# Fitting a helical minibinder to a putative thioesterase

The target is a putative thioesterase domain-containing protein from Chloroflexota, possibly a single domain of it: MHDYTEAAAALQVTFDHEIPITGHIGIRVESYDGKRLVLSAPLKPNINHKATAFAGSLNSLVTLAGWGLIWLLLREWNISATTVIQDSACNYRRPVTRDFTATCVKPDEAELAYFARMLREKGRARLELQAEMRENDLVAVSFSGRYVVHVHQA

The starting binder: NKEKIKEIIALLKKIRKDLKEILPALYEADIAVSDIDDETDEKVQELIDLVKELIRAVDEIIETLSQ

The site spans a target helix carrying Glu111, Tyr114 and Lys122, and strands bearing Arg126, Glu128, Val139 and Arg146. The two-helix binder has 67 residues, so all higher numbers here belong to the target. Nothing is measured in an assay: structures and binding effects alike are model predictions. Each variant is made from, and compared with, the best so far, called the working design.

## The target helix and neighbouring strands

Q: Binder Tyr27 rests against target Ala110, Glu111 and Tyr114, while Glu63 has no lasting contact. Would tyrosine 27 to phenylalanine with glutamate 63 to isoleucine mature affinity?

A: Yes, predicted affinity rises, and both mutations carry forward. Phe27 keeps the same neighbours, Ile63 meets target Arg93 and Val139, and binder Glu60 gains bonds to Asn91 and Arg93. Added nonpolar packing may help, though neither mutation is tested alone.

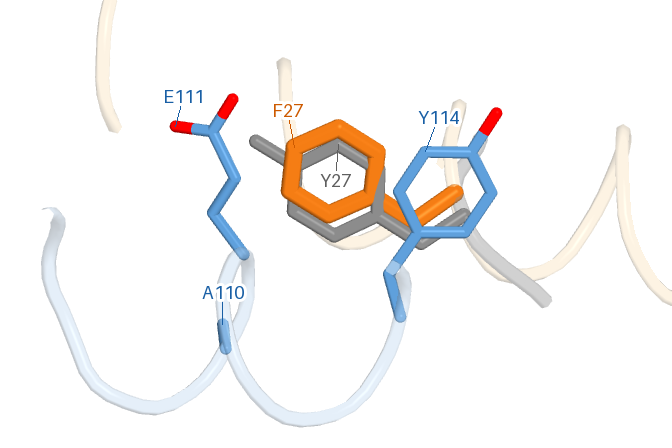
Tyrosine 27 (gray, old) to phenylalanine (orange, new), beside target Ala110, Glu111 and Tyr114 (blue). The close-ups each come from a single predicted structure, whose polar contacts are dashed; the text counts only contacts that most of the models share.

Q: Binder Ile31 lies on Tyr114 and Arg117, Ile48 grazes Tyr114, and Asp38 has no stable partner. Is binding better after isoleucine 31 to valine, aspartate 38 to glutamate and isoleucine 48 to serine?

A: No, it is predicted to be far worse. The binder cannot be placed reliably. Shrinking both isoleucines may remove support around Tyr114.

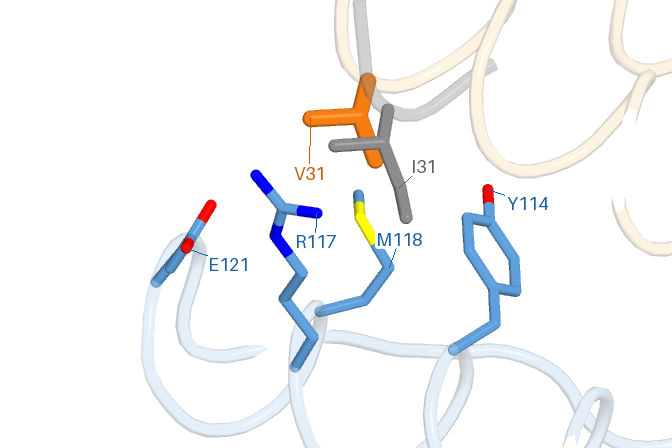
Isoleucine 31 to valine, near target Tyr114, Arg117 and Met118.

Q: Binder Arg56 forms a salt bridge with Glu128 and leans on Gln130. Arginine 56 to glutamine: keep or toss?

A: Toss; modelled binding worsens greatly. Gln56 only brushes Gln130 and Ser144, probably lacking the reach and charge to hold Glu128.

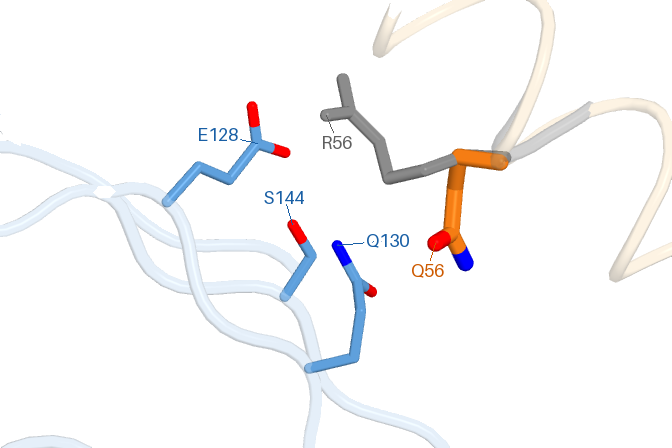
Arginine 56 to glutamine, with target Glu128, Gln130 and Ser144.

Q: Binder Lys52 pairs with Glu111 and touches Glu128; Gln67 touches Leu138 and Val139, hydrogen-bonding to the latter's backbone. Would lysine 52 to leucine with glutamine 67 to aspartate mature affinity?

A: No, predicted affinity erodes. Leu52 retains only Glu128, and Asp67 switches to a salt bridge with Arg94, which apparently cannot repay the lost bonds.

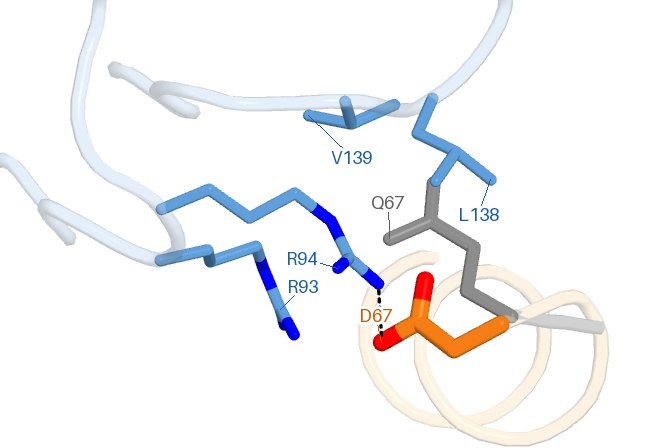
Glutamine 67 to aspartate, near target Arg94, Leu138 and Val139.

Q: Binder Ile31 contacts Tyr114 and Arg117, Ser34 has a backbone hydrogen bond with Lys122, and Asp49 pairs with Arg126 and Arg146. Is binding better after isoleucine 31 to glutamine, serine 34 to aspartate and aspartate 49 to methionine?

A: No, the prediction is much worse. No dependable complex emerges. Losing a hydrophobic side chain or the salt bridges could each contribute.

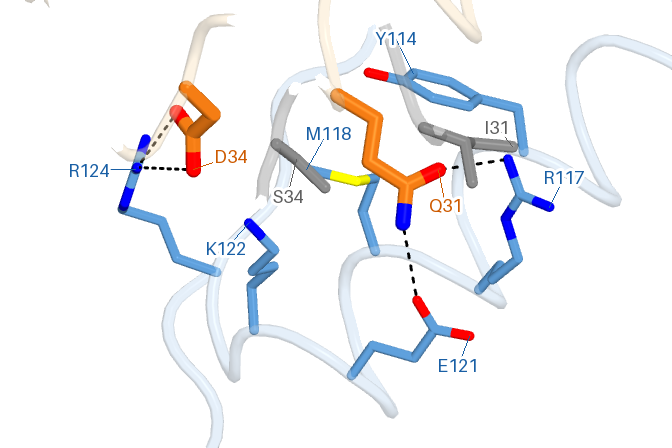
Isoleucine 31 to glutamine and serine 34 to aspartate, near target Tyr114, Arg117 and Lys122.

Q: Binder Ser34 bonds with Lys122, while Glu60 hydrogen-bonds to Asn91 and Ser142 and pairs with Arg93. Serine 34 to threonine with glutamate 60 to leucine: keep or toss?

A: Toss; computed binding falls sharply. Thr34 touches Met118 and Lys122, but Leu60 holds nothing, and binder Ile63 loses its packing. Leucine cannot replace a carboxylate's polar bonds, which likely loosens this end.

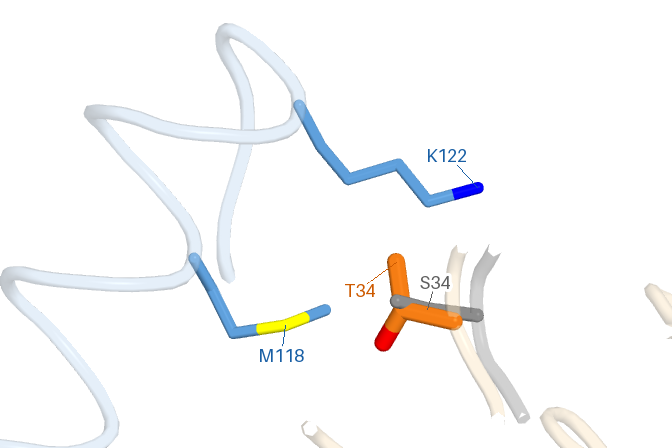
Serine 34 to threonine, beside target Met118 and Lys122.

Q: Binder Pro24 touches Ala110, Asp38 has no steady partner, and Arg56 engages Glu128 and Gln130. Would proline 24 to leucine, aspartate 38 to tyrosine and arginine 56 to asparagine mature affinity?

A: No, expected affinity drops. Leu24 skims Ala110, and neither Tyr38 nor Asn56 engages the target. The missing arginine is again a plausible cause.

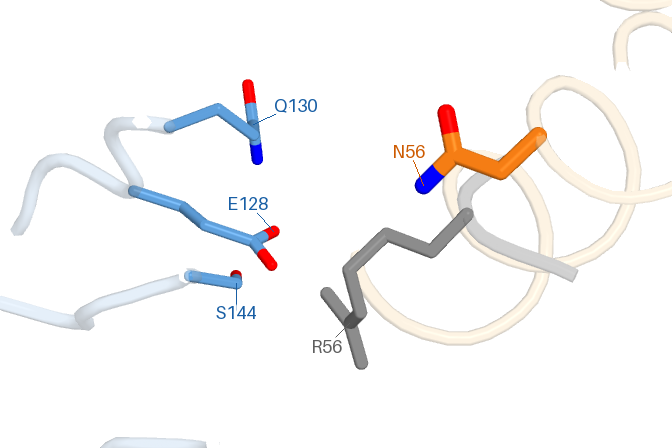
Arginine 56 to asparagine, with target Glu128, Gln130 and Ser144.

## The target's glutamates and surrounding surface

Q: Binder Lys52 forms a salt bridge with Glu111 and rests on Glu128. Is binding better after lysine 52 to histidine?

A: Better, the model predicts, and His52 joins the working design. It hydrogen-bonds to Glu111 and still touches Glu128, while binder Arg56 gains a hydrogen bond to Ser144. The compact ring may help that arginine settle.

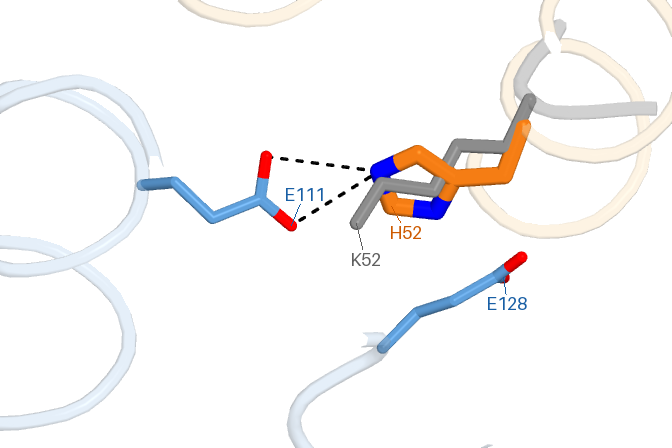
Lysine 52 to histidine, with target Glu111 and Glu128.

Q: Binder Phe27 lies against Ala110, Glu111 and Tyr114; Asn1 and Thr40 lack steady contacts. Asparagine 1 to serine, phenylalanine 27 to tyrosine and threonine 40 to alanine: keep or toss?

A: Toss; predicted binding worsens. Tyr27 has the same neighbours and the other two remain unengaged, so the contacts do not explain the loss.

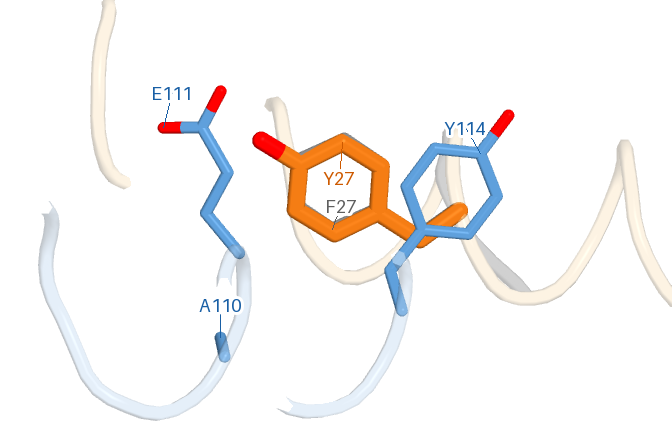
Phenylalanine 27 to tyrosine, beside target Ala110, Glu111 and Tyr114.

Q: Binder Ile63 sits against Arg93 and Val139. Would isoleucine 63 to glutamine mature affinity?

A: No, modelled affinity erodes severely. Gln63 keeps both neighbours and even hydrogen-bonds to Arg93, but binder Glu60, Thr64 and Gln67 all lose interactions. A branched hydrophobic residue seems to seat this whole stretch better.

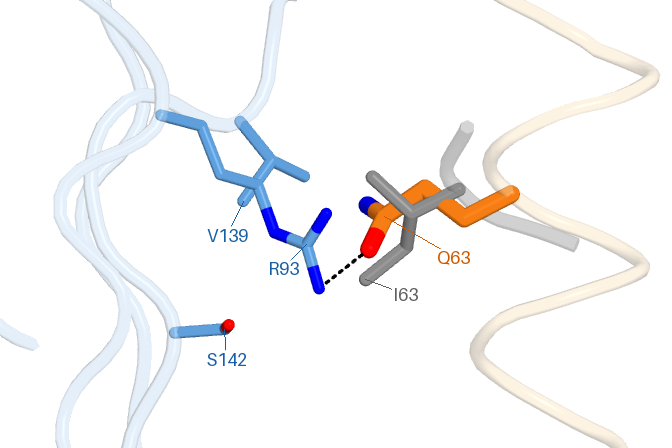
Isoleucine 63 to glutamine, near target Arg93, Val139 and Ser142.

Q: Binder Asp49 forms salt bridges with Arg126 and Arg146. Is binding better after aspartate 49 to valine?

A: No, it is predicted to be worse. Val49 merely touches Arg146, and binder Arg56 loses its bonds to Glu128 and Ser144. The target's arginines probably favor a negative partner.

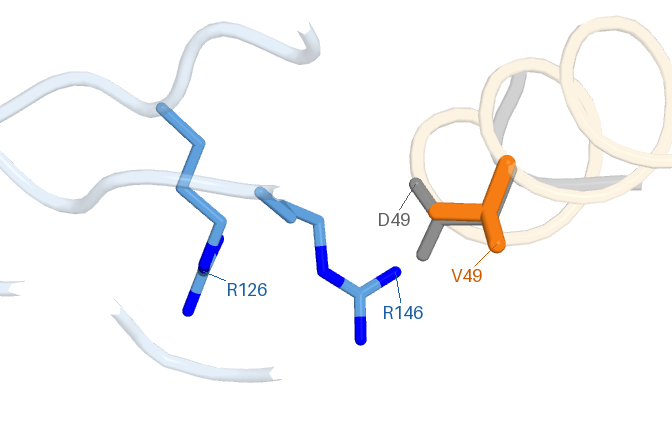
Aspartate 49 to valine, with target Arg126 and Arg146.

Q: Binder His52 contacts Glu111 and Glu128, and Arg56 engages Glu128, Gln130 and Ser144. Histidine 52 to arginine with arginine 56 to glutamine: keep or toss?

A: Toss; computed binding weakens. Arg52 pairs with Glu111 and Gln56 hydrogen-bonds to Gln130, but neither forms a salt bridge with Glu128. Where the positive charge sits appears to matter.

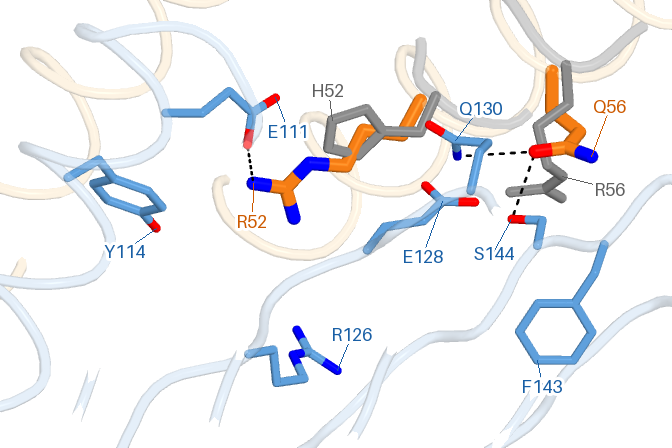
Histidine 52 to arginine and arginine 56 to glutamine, near target Glu111, Glu128 and Gln130.

## The ends of the interface

Q: Binder Asp35 pairs with Lys122, and Gln45 grazes Tyr114 and Arg126. Would aspartate 35 to tyrosine with glutamine 45 to leucine mature affinity?

A: Yes, predicted affinity improves, and both carry forward. Tyr35 hydrogen-bonds to Glu121 and lies against Lys122, while Leu45 rests on Arg126. Long charged side chains also offer nonpolar surface, which either mutation may exploit.

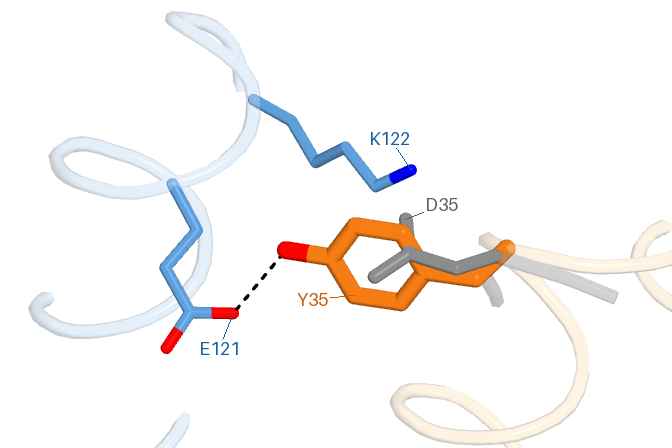
Aspartate 35 to tyrosine, beside target Glu121 and Lys122.

Q: Binder Gln67 touches Leu138 and Val139 and bonds to the latter's backbone. Is binding better after glutamine 67 to asparagine?

A: Not better; the prediction is about unchanged, and Gln67 stays. The shorter amide preserves the backbone bond and the Leu138 contact, which seems sufficient.

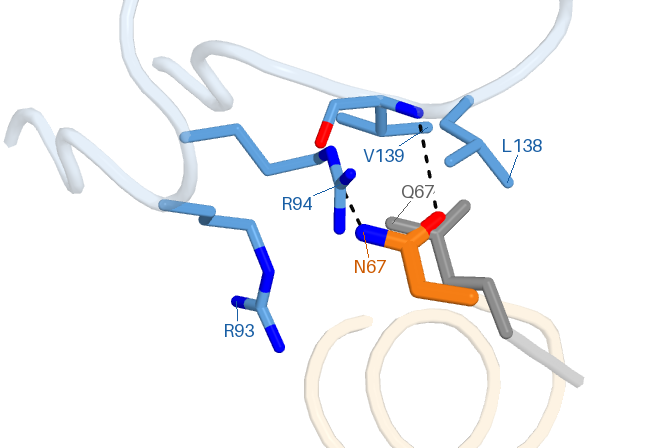
Glutamine 67 to asparagine, beside target Leu138 and Val139.

Q: Binder Asp30 hydrogen-bonds to Tyr114, Glu60 holds Asn91, Arg93 and Ser142, and Gln67 meets Leu138 and Val139. Aspartate 30 to leucine, glutamate 60 to leucine and glutamine 67 to asparagine: keep or toss?

A: Toss; expected binding is far poorer. The model finds no convincing arrangement. Since Asn67 alone is tolerated, suspicion falls on the two lost carboxylates.

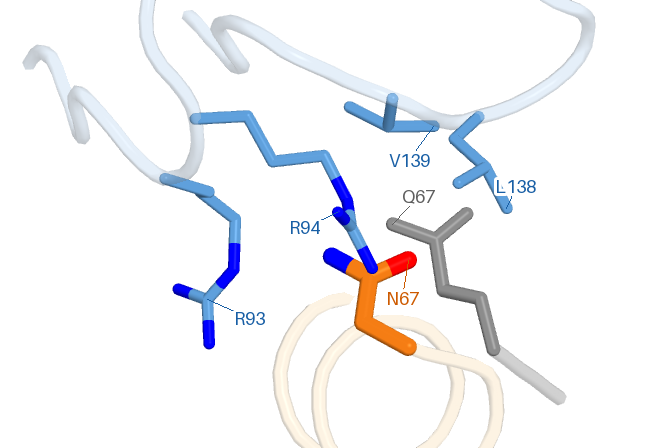
Glutamine 67 to asparagine, with target Arg93, Arg94, Leu138 and Val139.

## Around target Tyr114 and the strand arginines

Q: Binder Phe27 covers Ala110, Glu111 and Tyr114, and Asp49 pairs with Arg146. Would phenylalanine 27 to glutamine with aspartate 49 to tryptophan mature affinity?

A: No, predicted affinity falls steeply. Gln27 retains only Tyr114. Trp49 spreads over Asp87, Glu128, Gly145 and Arg146, while binder Arg56 loses its salt bridge. New contacts apparently cannot offset the disturbed packing and charge pairing.

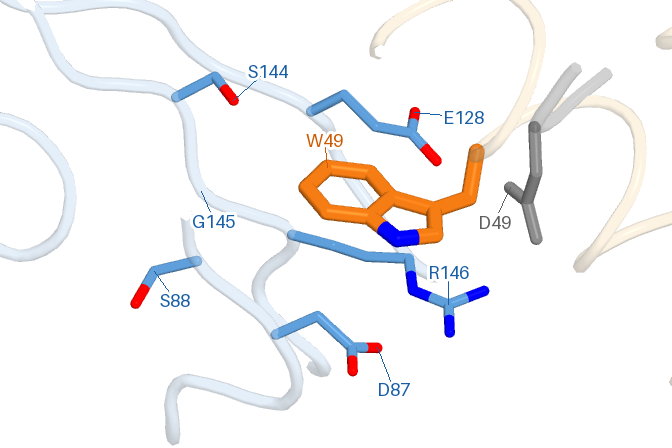
Aspartate 49 to tryptophan, near target Asp87, Glu128 and Arg146.

Q: Binder Ile8, Asp41 and Glu53 make no lasting target contact. Is binding better after isoleucine 8 to threonine, aspartate 41 to glutamate and glutamate 53 to alanine?

A: Yes, it is predicted to be better, and all three enter the working design. Glu41 forms a salt bridge with Arg124, plausibly through its extra reach. Thr8 and Ala53 remain unengaged but could contribute indirectly.

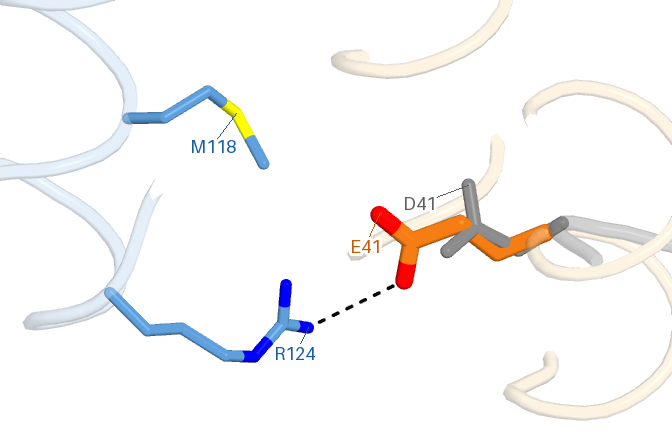
Aspartate 41 to glutamate, near target Met118 and Arg124.

Q: Binder Asp30 hydrogen-bonds to Tyr114, and His52 to Glu111 and Glu128. Aspartate 30 to proline with histidine 52 to glutamate: keep or toss?

A: Toss; modelled binding is much worse. The binder's placement becomes uncertain. Proline may disrupt the first helix, and Glu52 would likely repel the target's glutamates.

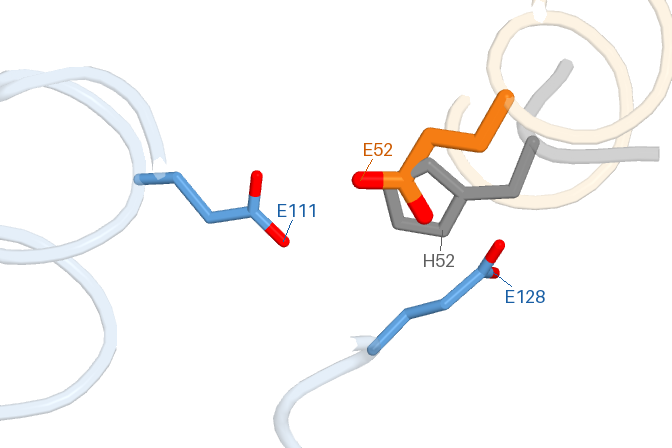
Histidine 52 to glutamate, with target Glu111 and Glu128.

## The whole interface

The best design is predicted to bind far better than the start, with a confidently modelled interface. It carries Thr8, Phe27, Tyr35, Glu41, Leu45, His52, Ala53 and Ile63: NKEKIKETIALLKKIRKDLKEILPALFEADIAVSYIDDETEEKVLELIDLVHALIRAVDEIIITLSQ

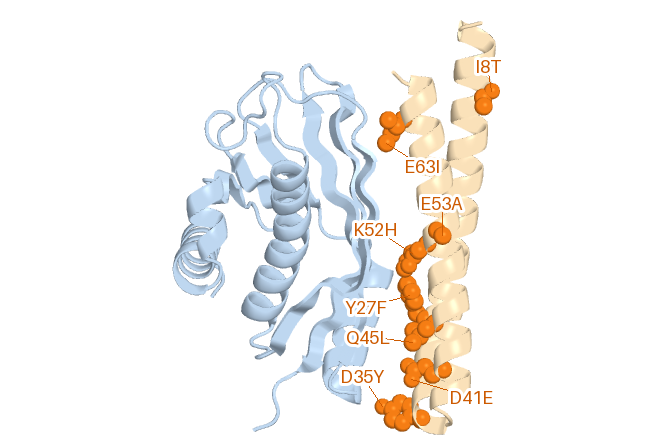
The final complex, with the target pale blue, the binder pale orange and mutated side chains as orange spheres.

On the binder's second helix, the predictions favor Asp49 facing target Arg126 and Arg146, His52 bonding to Glu111 and Glu128, a long positive Arg56 at Glu128, and hydrophobic Ile63 against Arg93 and Val139. Single mutations support each choice, and either amide serves at position 67.

With less certainty, combined mutations favor Phe27, Asp30 and Ile31 around target Tyr114, and acidic Glu60 at Asn91, Arg93 and Ser142. They also support Tyr35 and Leu45 packing along charged side chains, and Glu41 reaching Arg124.

The predictions discourage neutralizing well-paired charges, making the hydrophobic contacts polar, and probably placing proline within a helix or an acid beside the target's glutamates. A new hydrogen bond or a larger side chain is best judged by whether the neighbouring interactions survive it.